# Side-chain substitutions in a minibinder against a USP8 dimerisation domain-containing protein

The target is a USP8 dimerisation domain-containing protein from Amniota.

Target sequence: MPAVASVPKELYLCTSLKDLNKKTEIKAEKTSTKNYVQSALKIFKAAEECRLDRDEEKAYVLYMKYVTVYNLIKKRPDFKQQQDYFHSILGPTNIKKAIEEAERLSESLKLRYV

Starting minibinder: QKKKFSRGIFFMTLYQAYKVVKEENPDMSIEEAEDEIVEAYKDDAKDLLEEEGEEISKEEIKEDLKEFFGDYDEEEVEKAVRLVLKVLKEAQ

A model of the two together, with the target as the first chain:
């Protein structure tokens, strides 16, 4: 049976939170809002898996990407026209959790990268 | 009180949206692209200012933004600070 790891995975991606934040960037894409929403859901689920694995660096990057994608696409006209549909896919509490977990991970990683 | 991280995320969202506008409209002037962001996020910025209850200084904006940039990104930080100041001014 897999168990939740009690010790954080060793650092392997970056040497500072500032450098890790560079990996959270989202490139502009000409793709539909529906495709972005589906990608965001996959990102959130992957962030949750990395959190359970105690991979703090990857979890942080994925939660931050989720927050960025959500904030950018919620201003699109077609997102607003189908808000109930898109929120049913994304889960409206997920944005709050992503921000909270990203903050927690940033605090942990700042100490670990010293 | 613990809104420094969320505040920084909002400021970074403004800058990320600006970069998307410029990338999609390469001939658009810097001021025109900034104005697009002001119009898109003015109401969100007003909500932020109401929640804060007081002015947010340029130095606080810069400090929040620096958390999301690398050491070599000073020019980008200054662009982001300029954008945030414009958005907050128009939201007041």
């Amino acid at each position: 049976m897999p168990a939740v790891a009690s010790v954080p995975k060793e650092l392997y991606l970056c040497t500072s939170l500032k450098d890790l934040n560079k990996k959270t960037e989202i490139k502009a894409e000409k793709t539909s809002t529906k495709n972005y929403v589906q990608s965001a859901l996959k990102i959130f689920k992957a962030a949750e898996e990395c959190r359970l694995d105690r991979d703090e660096e990857k979890a942080y990057v994925l939660y931050m990407k989720y927050v960025t994608v959500y904030n950018l696409i919620k201003k699109r006209p077609d997102f607003k026209q189908q808000q109930d549909y898109f929120h049913s896919i994304l889960g409206p509490t997920n944005i709050k959790k992503a921000i909270e977990e990203a903050e927690r991970l940033s605090e942990s990683l700042k100490l670990r990268y010293v | 009180q613990k809104k420094k991280f969320s505040r920084g995320i909002f400021f970074m969202t403004l800058y990320q949206a600006y970069k998307v506008v410029k990338e999609e409209n390469p001939d658009m002037s810097i001021e025109e692209a900034e104005d697009e962001i002001v119009e898109a996020y003015k109401d969100d910025a007003k909500d932020l200012l109401e929640e804060e209850g007081e002015e947010i200084s340029k130095e606080e904006i810069k400090e929040d933004l620096k958390e999301f940039f690398g050491d070599y990104d000073e020019e980008e930080v200054e662009k982001a600070v300029r954008l945030v100041l414009k958005v907050l001014k128009e939201a007041q």

All structures and binding changes described here are computational predictions, not experimental observations.

## The first helix

In round 1, the binder substitution Glu23Val is predicted to be a neutral change. Glutamate rests against target Ala28, and valine keeps that contact while also reaching Glu29. The added contact brings no evident benefit, so the starting sequence remains the working design.

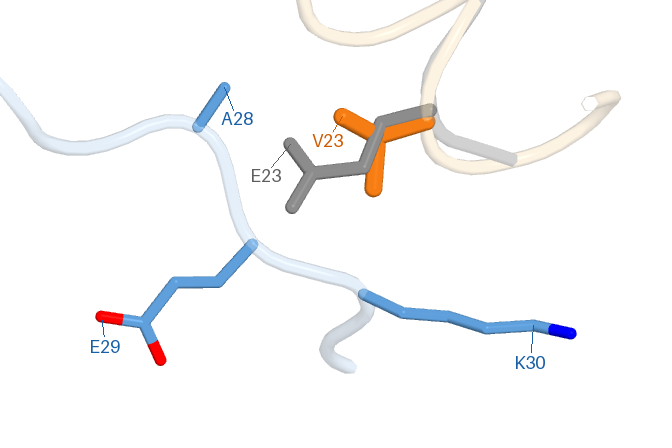
Glu23Val beside target Ala28, Glu29 and Lys30, with the old binder overlaid on the new pose, the old side chain gray, the new one orange and target residues blue. In every panel, a dashed line is a polar contact in that particular model; the discussion ignores those that don't recur across predictions.

With Phe5Ser, in round 2, the modelled association deteriorates sharply. The phenylalanine ring lies against target Tyr60, Met64, Ala102 and Glu103, whereas the serine variant cannot be placed reliably on the target. A small polar group probably cannot replace that broad nonpolar surface, and Phe5 stays.

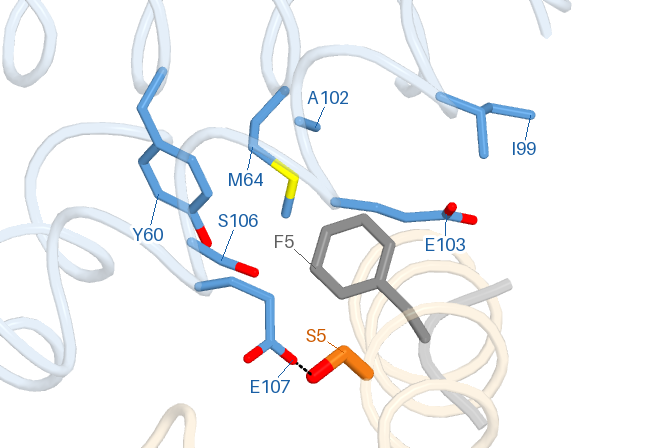
Phe5Ser among target residues including Tyr60, Met64, Ala102 and Glu103.

Once Phe5Gly + Lys66Gln is in the sequence, in round 3, affinity is expected to be far lower. No dependable binding arrangement emerges, and the pair is discarded. Lys66, on the binder's third helix, only grazes target Lys18, so the missing ring is the likelier cause, although the effects are not separated.

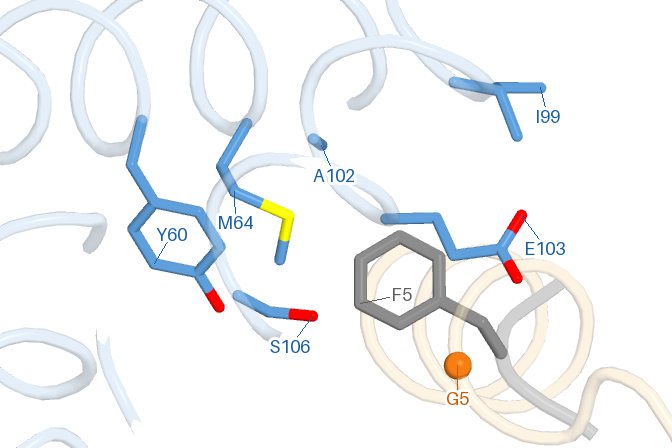
Phe5Gly with target Tyr60, Met64, Ile99 and nearby residues.

Per the model, Phe5Tyr in round 4 probably lowers affinity greatly. Tyrosine retains the ring, yet the binder's position is again uncertain. The site may lack room or a hydrogen-bond partner for the added hydroxyl, and the working design keeps phenylalanine.

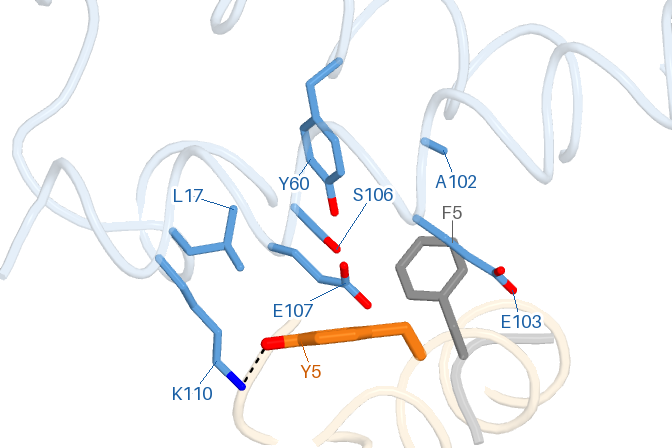
Phe5Tyr near target Leu17, Tyr60, Ala102, Glu103 and Ser106.

The computed verdict on Thr13Ile, in round 5, is worsened binding. Threonine touches target Asn71 and hydrogen-bonds to it, while isoleucine contacts Val67 and Asn71 without that bond. The extra packing apparently fails to repay the loss, and the substitution is set aside.

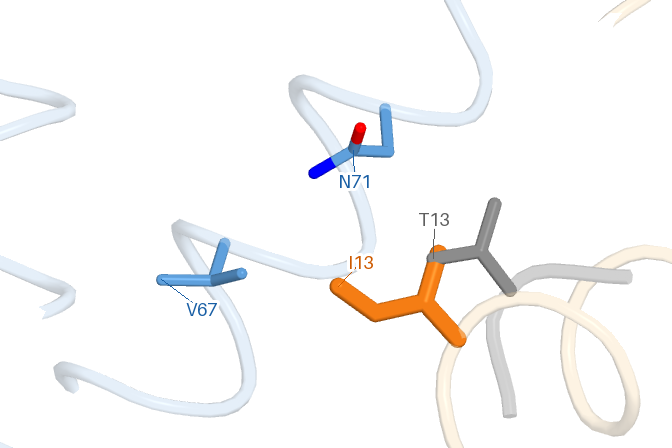
Thr13Ile beside target Val67 and Asn71.

## The third helix and its adjoining loop

Under Phe69Leu + Tyr72Arg, in round 6, predicted binding is better. On the third helix, Phe69 only brushes target Lys18, and leucine has no consistent partner. In the loop, Tyr72 makes no lasting target contact, but arginine forms a salt bridge with target Glu25. This charge pairing plausibly explains the gain, though neither substitution is tested alone. Both enter the working design.

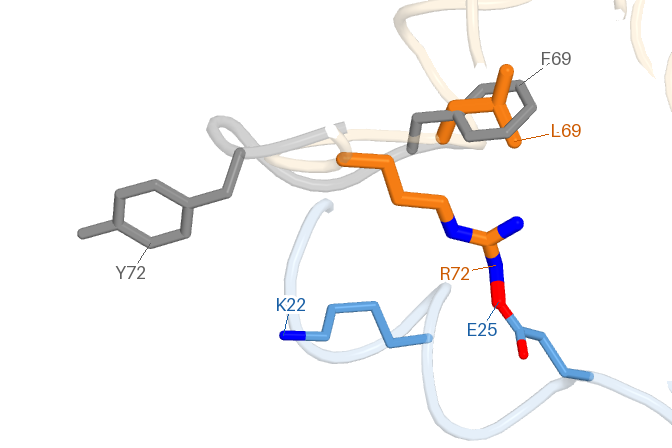
Phe69Leu + Tyr72Arg with target Lys22 and Glu25.

## Along the length of the first helix

In round 7, Phe5Val + Gln16Ser gives what is predicted to be a much weaker binder. Valine meets target Met64, Ala102 and Glu103, as phenylalanine does, but offers less surface. Serine loses the hydrogen bond from Gln16 to target Thr68 and scarcely reaches Leu72. Binder Thr13 also loses its bond to target Asn71, although Lys19 gains a salt bridge to target Glu25. Either substitution could be responsible, and neither is kept.

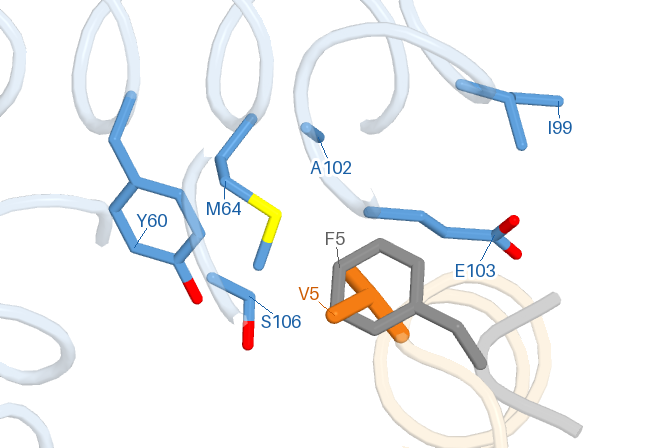
Phe5Val facing target Met64, Ala102, Glu103 and their neighbours.

With Phe5Arg + Ile9Met, in round 8, the modelled association seems to deteriorate severely. Phe5 and Ile9 both cover target Met64, with Ile9 also touching target Ile99, but the variant has no trustworthy placement and is dropped. A charge in this largely nonpolar patch may be costly, though methionine's share is unknown.

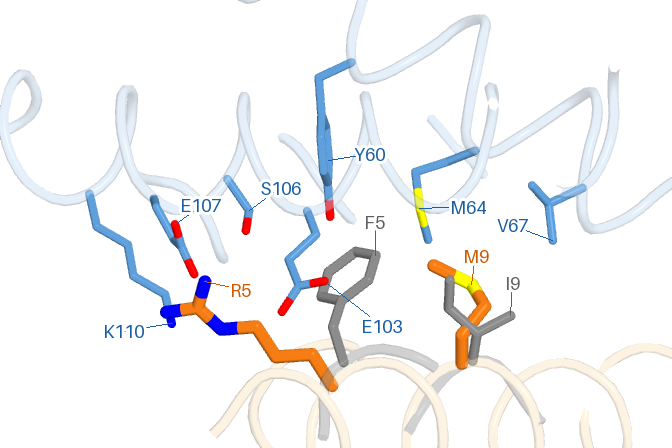
Phe5Arg + Ile9Met overlaid on the earlier pose, near target Tyr60, Met64, Val67 and Glu103.

Once Ile9Phe + Glu23Arg is introduced in round 9, expected affinity is much lower. Phe9 still touches target Met64 but exchanges Ile99 for Val67. Arg23 replaces packing against target Ala28 with a hydrogen bond to its backbone, while binder Gln16 loses its bond to target Thr68. The bulkier ring may seat the helix poorly, but its effect is not isolated. Both substitutions are rejected.

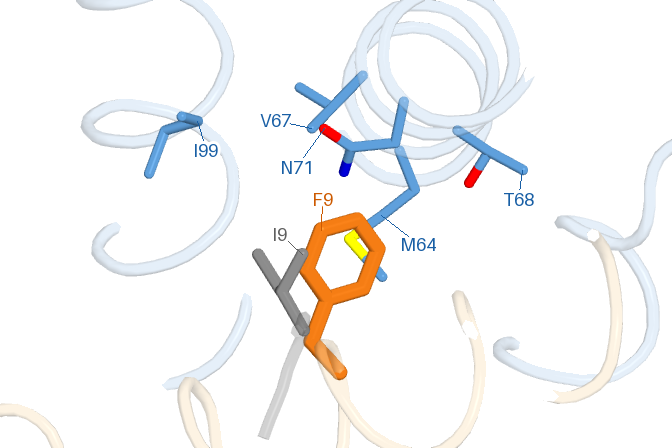
Ile9Phe among target Met64, Val67, Thr68, Asn71 and Ile99.

According to the model, Glu24Ala in round 10 probably does not alter affinity. Glutamate only skims target Glu29, whereas alanine rests on Lys30. Binder Lys2 gains contact with target Glu103, perhaps offsetting the loss of the bond between binder Gln16 and target Thr68. Glu24 is retained.

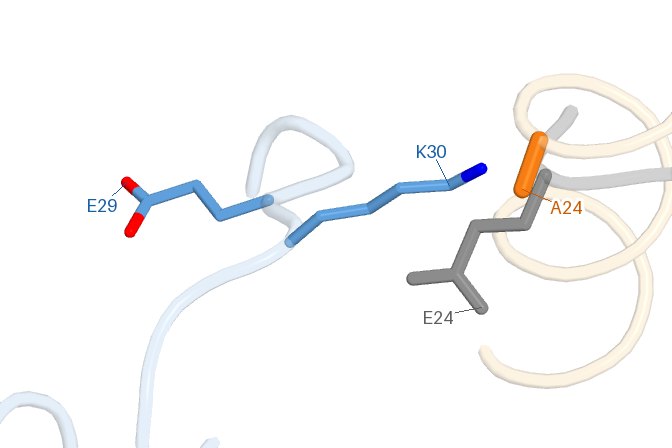
Glu24Ala beside target Glu29 and Lys30.

For Glu23Pro, in round 11, the predicted verdict is steady binding. Proline gives up the contact with target Ala28, and binder Ala40 loses a backbone hydrogen bond to target Lys75. Glu23 therefore seems to contribute little, and the working design is unchanged.

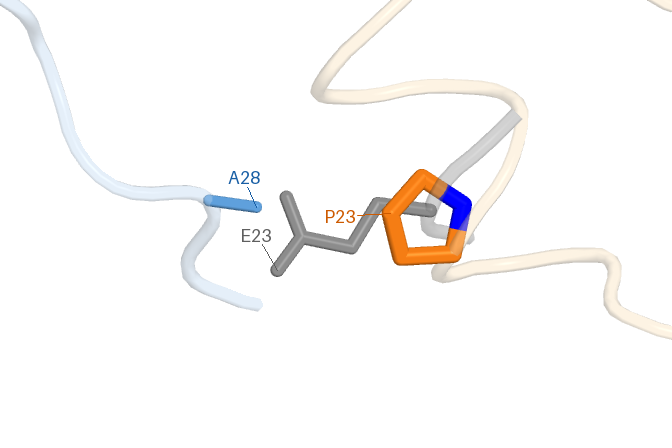
Glu23Pro beside target Ala28.

Under Lys2Arg + Glu23Val, in round 12, computed binding is far better. Lys2 has no stable partner, but arginine lies against target Glu103 and forms a salt bridge with it. Valine extends the contact at target Ala28 to Glu29 and Lys30. Between these sites, binder Gln16 trades its bond to target Thr68 for one to the Ile26 backbone, binder Lys19 pairs with target Glu25, and binder Thr13 loses its hold on target Asn71. Because Glu23Val alone is neutral in the starting design, the gain probably depends on Arg2, perhaps in combination with valine. Both are carried forward.

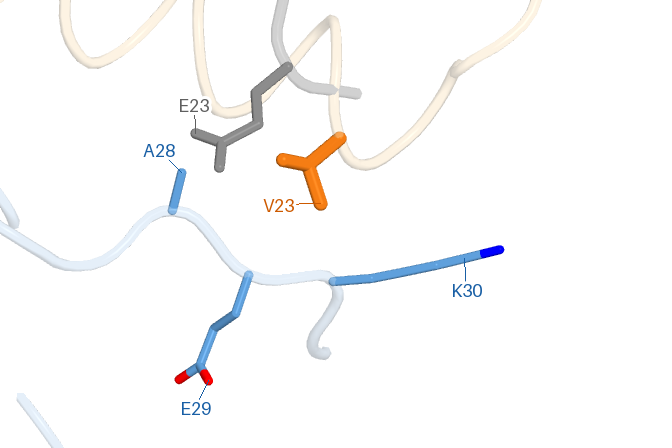
Glu23Val against target Ala28, Glu29 and Lys30.

In round 13, Thr13Ile returns and yields a predicted better binder. Threonine now only brushes target Thr68, Asn71 and Leu72, whereas isoleucine settles against Asn71, and binder Tyr41 gains a hydrogen bond to that residue's backbone. Unlike in round 5, threonine has no hydrogen bond to lose, which may explain the reversal. Ile13 joins the working design.

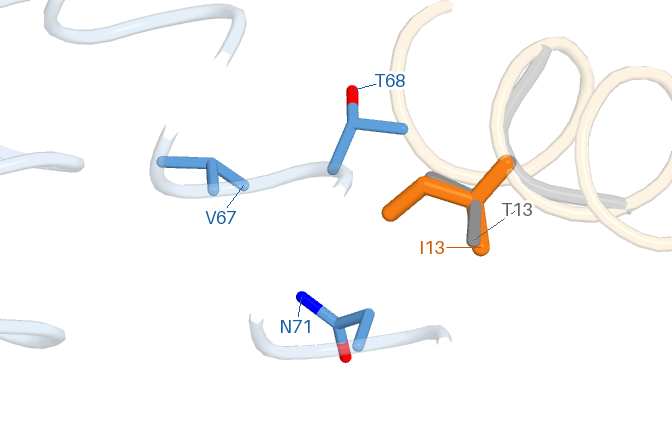
Thr13Ile with target Val67, Thr68 and Asn71.

With Ile13Gln, in round 14, the computed association weakens greatly. Glutamine hardly reaches target Asn71, and the binder shifts, losing the Arg2 salt bridge and the contacts of its Phe5 and Gln16 with target Ser106 and Glu25, respectively. A compact, branched side chain seems to seat this helix better than a long polar one, so isoleucine stays.

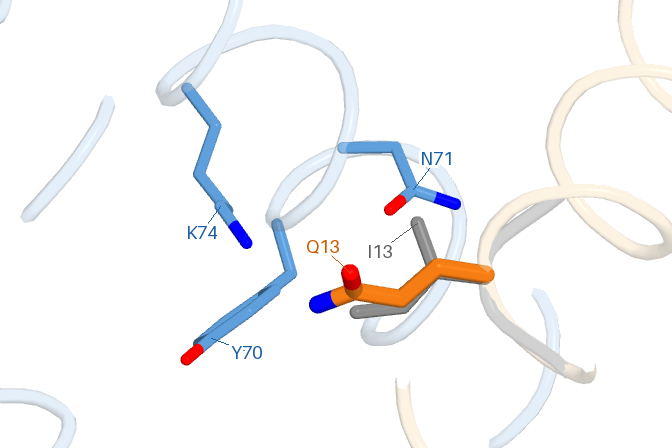
Ile13Gln near target Tyr70, Asn71 and Lys74, with the old binder overlaid on the new pose.

## The loop and the flanking helices

Once Asp71Pro is in the binder's loop, in round 15, predicted affinity is higher. Aspartate makes only glancing contact with target Lys18. Proline lies against Lys18 and Asp19, and its backbone hydrogen-bonds to target Lys22, which binder Arg72 now also touches. Proline may hold the loop in a suitable shape, outweighing contacts lost by binder Phe5 and Phe68. It is adopted.

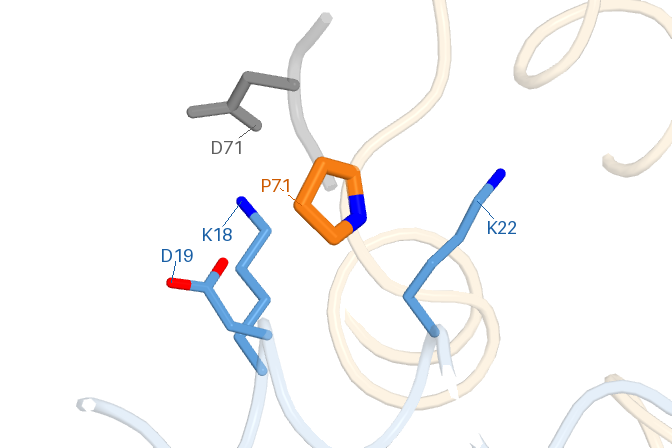
Asp71Pro near target Lys18, Asp19 and Lys22, with the old binder overlaid on the new pose.

Per the model, Tyr41Arg in round 16 probably leaves affinity unaltered. At this second-helix position, both residues hydrogen-bond to the backbone of target Asn71 and lie along Lys75. Arginine apparently does the same job, with some contacts exchanged elsewhere, and tyrosine is retained.

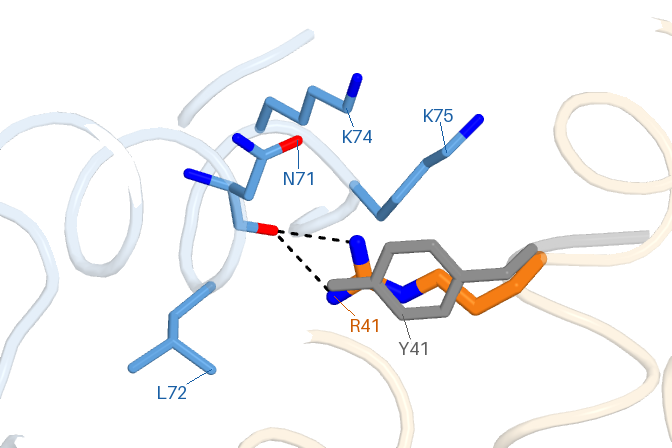
Tyr41Arg with target Asn71, Leu72, Lys74 and Lys75.

The modelled verdict on Glu67Phe, in round 17, is steady binding. Both third-helix residues touch target Lys18 and bond to Asn21 through their own backbone, which may explain the tolerance. The ring also reaches target Leu17, without evident benefit, and is not kept.

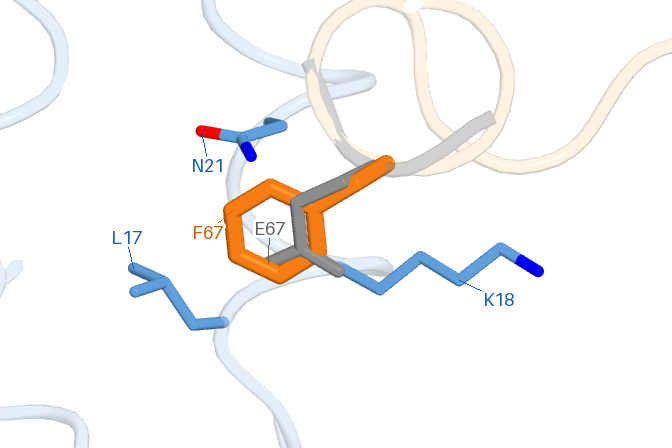
Glu67Phe beside target Leu17, Lys18 and Asn21.

## The interface as a whole

The best design, from round 15, carries Lys2Arg + Thr13Ile + Glu23Val + Phe69Leu + Asp71Pro + Tyr72Arg. It is predicted to bind far better than the starting design, through a confidently modelled interface.

Final sequence: QRKKFSRGIFFMILYQAYKVVKVENPDMSIEEAEDEIVEAYKDDAKDLLEEEGEEISKEEIKEDLKEFLGPRDEEEVEKAVRLVLKVLKEAQ

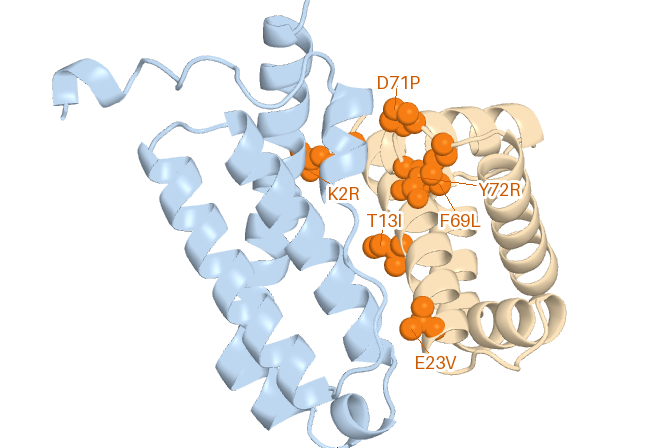
The final complex, with the target pale blue, the binder pale orange and side chains that differ from the start as orange spheres.

The predictions favor a first helix with nonpolar anchors: Phe5 against target Ala102 and Glu103, and Ile9 against target Met64. Isoleucine at position 13 suits target Asn71, but only in the setting where threonine's hydrogen bond is already gone. Around these anchors, the favored design answers charge with charge: binder Arg2 meets target Glu103, binder Lys19 and Arg72 meet target Glu25, and binder Glu24 and Asp44 meet target Arg76 and Lys75, respectively. Binder Gln16 bonds to the target backbone, and Pro71 fits the loop against target Lys18 and Asp19.

Binder positions 23, 24, 41 and 67 tolerate the single substitutions tried, so an added contact there need not improve predicted binding. The predictions argue against replacing Phe5, even with tyrosine, and against glutamine at position 13. Changing Ile9 or shortening Gln16 also looks risky, although that evidence comes only from paired substitutions.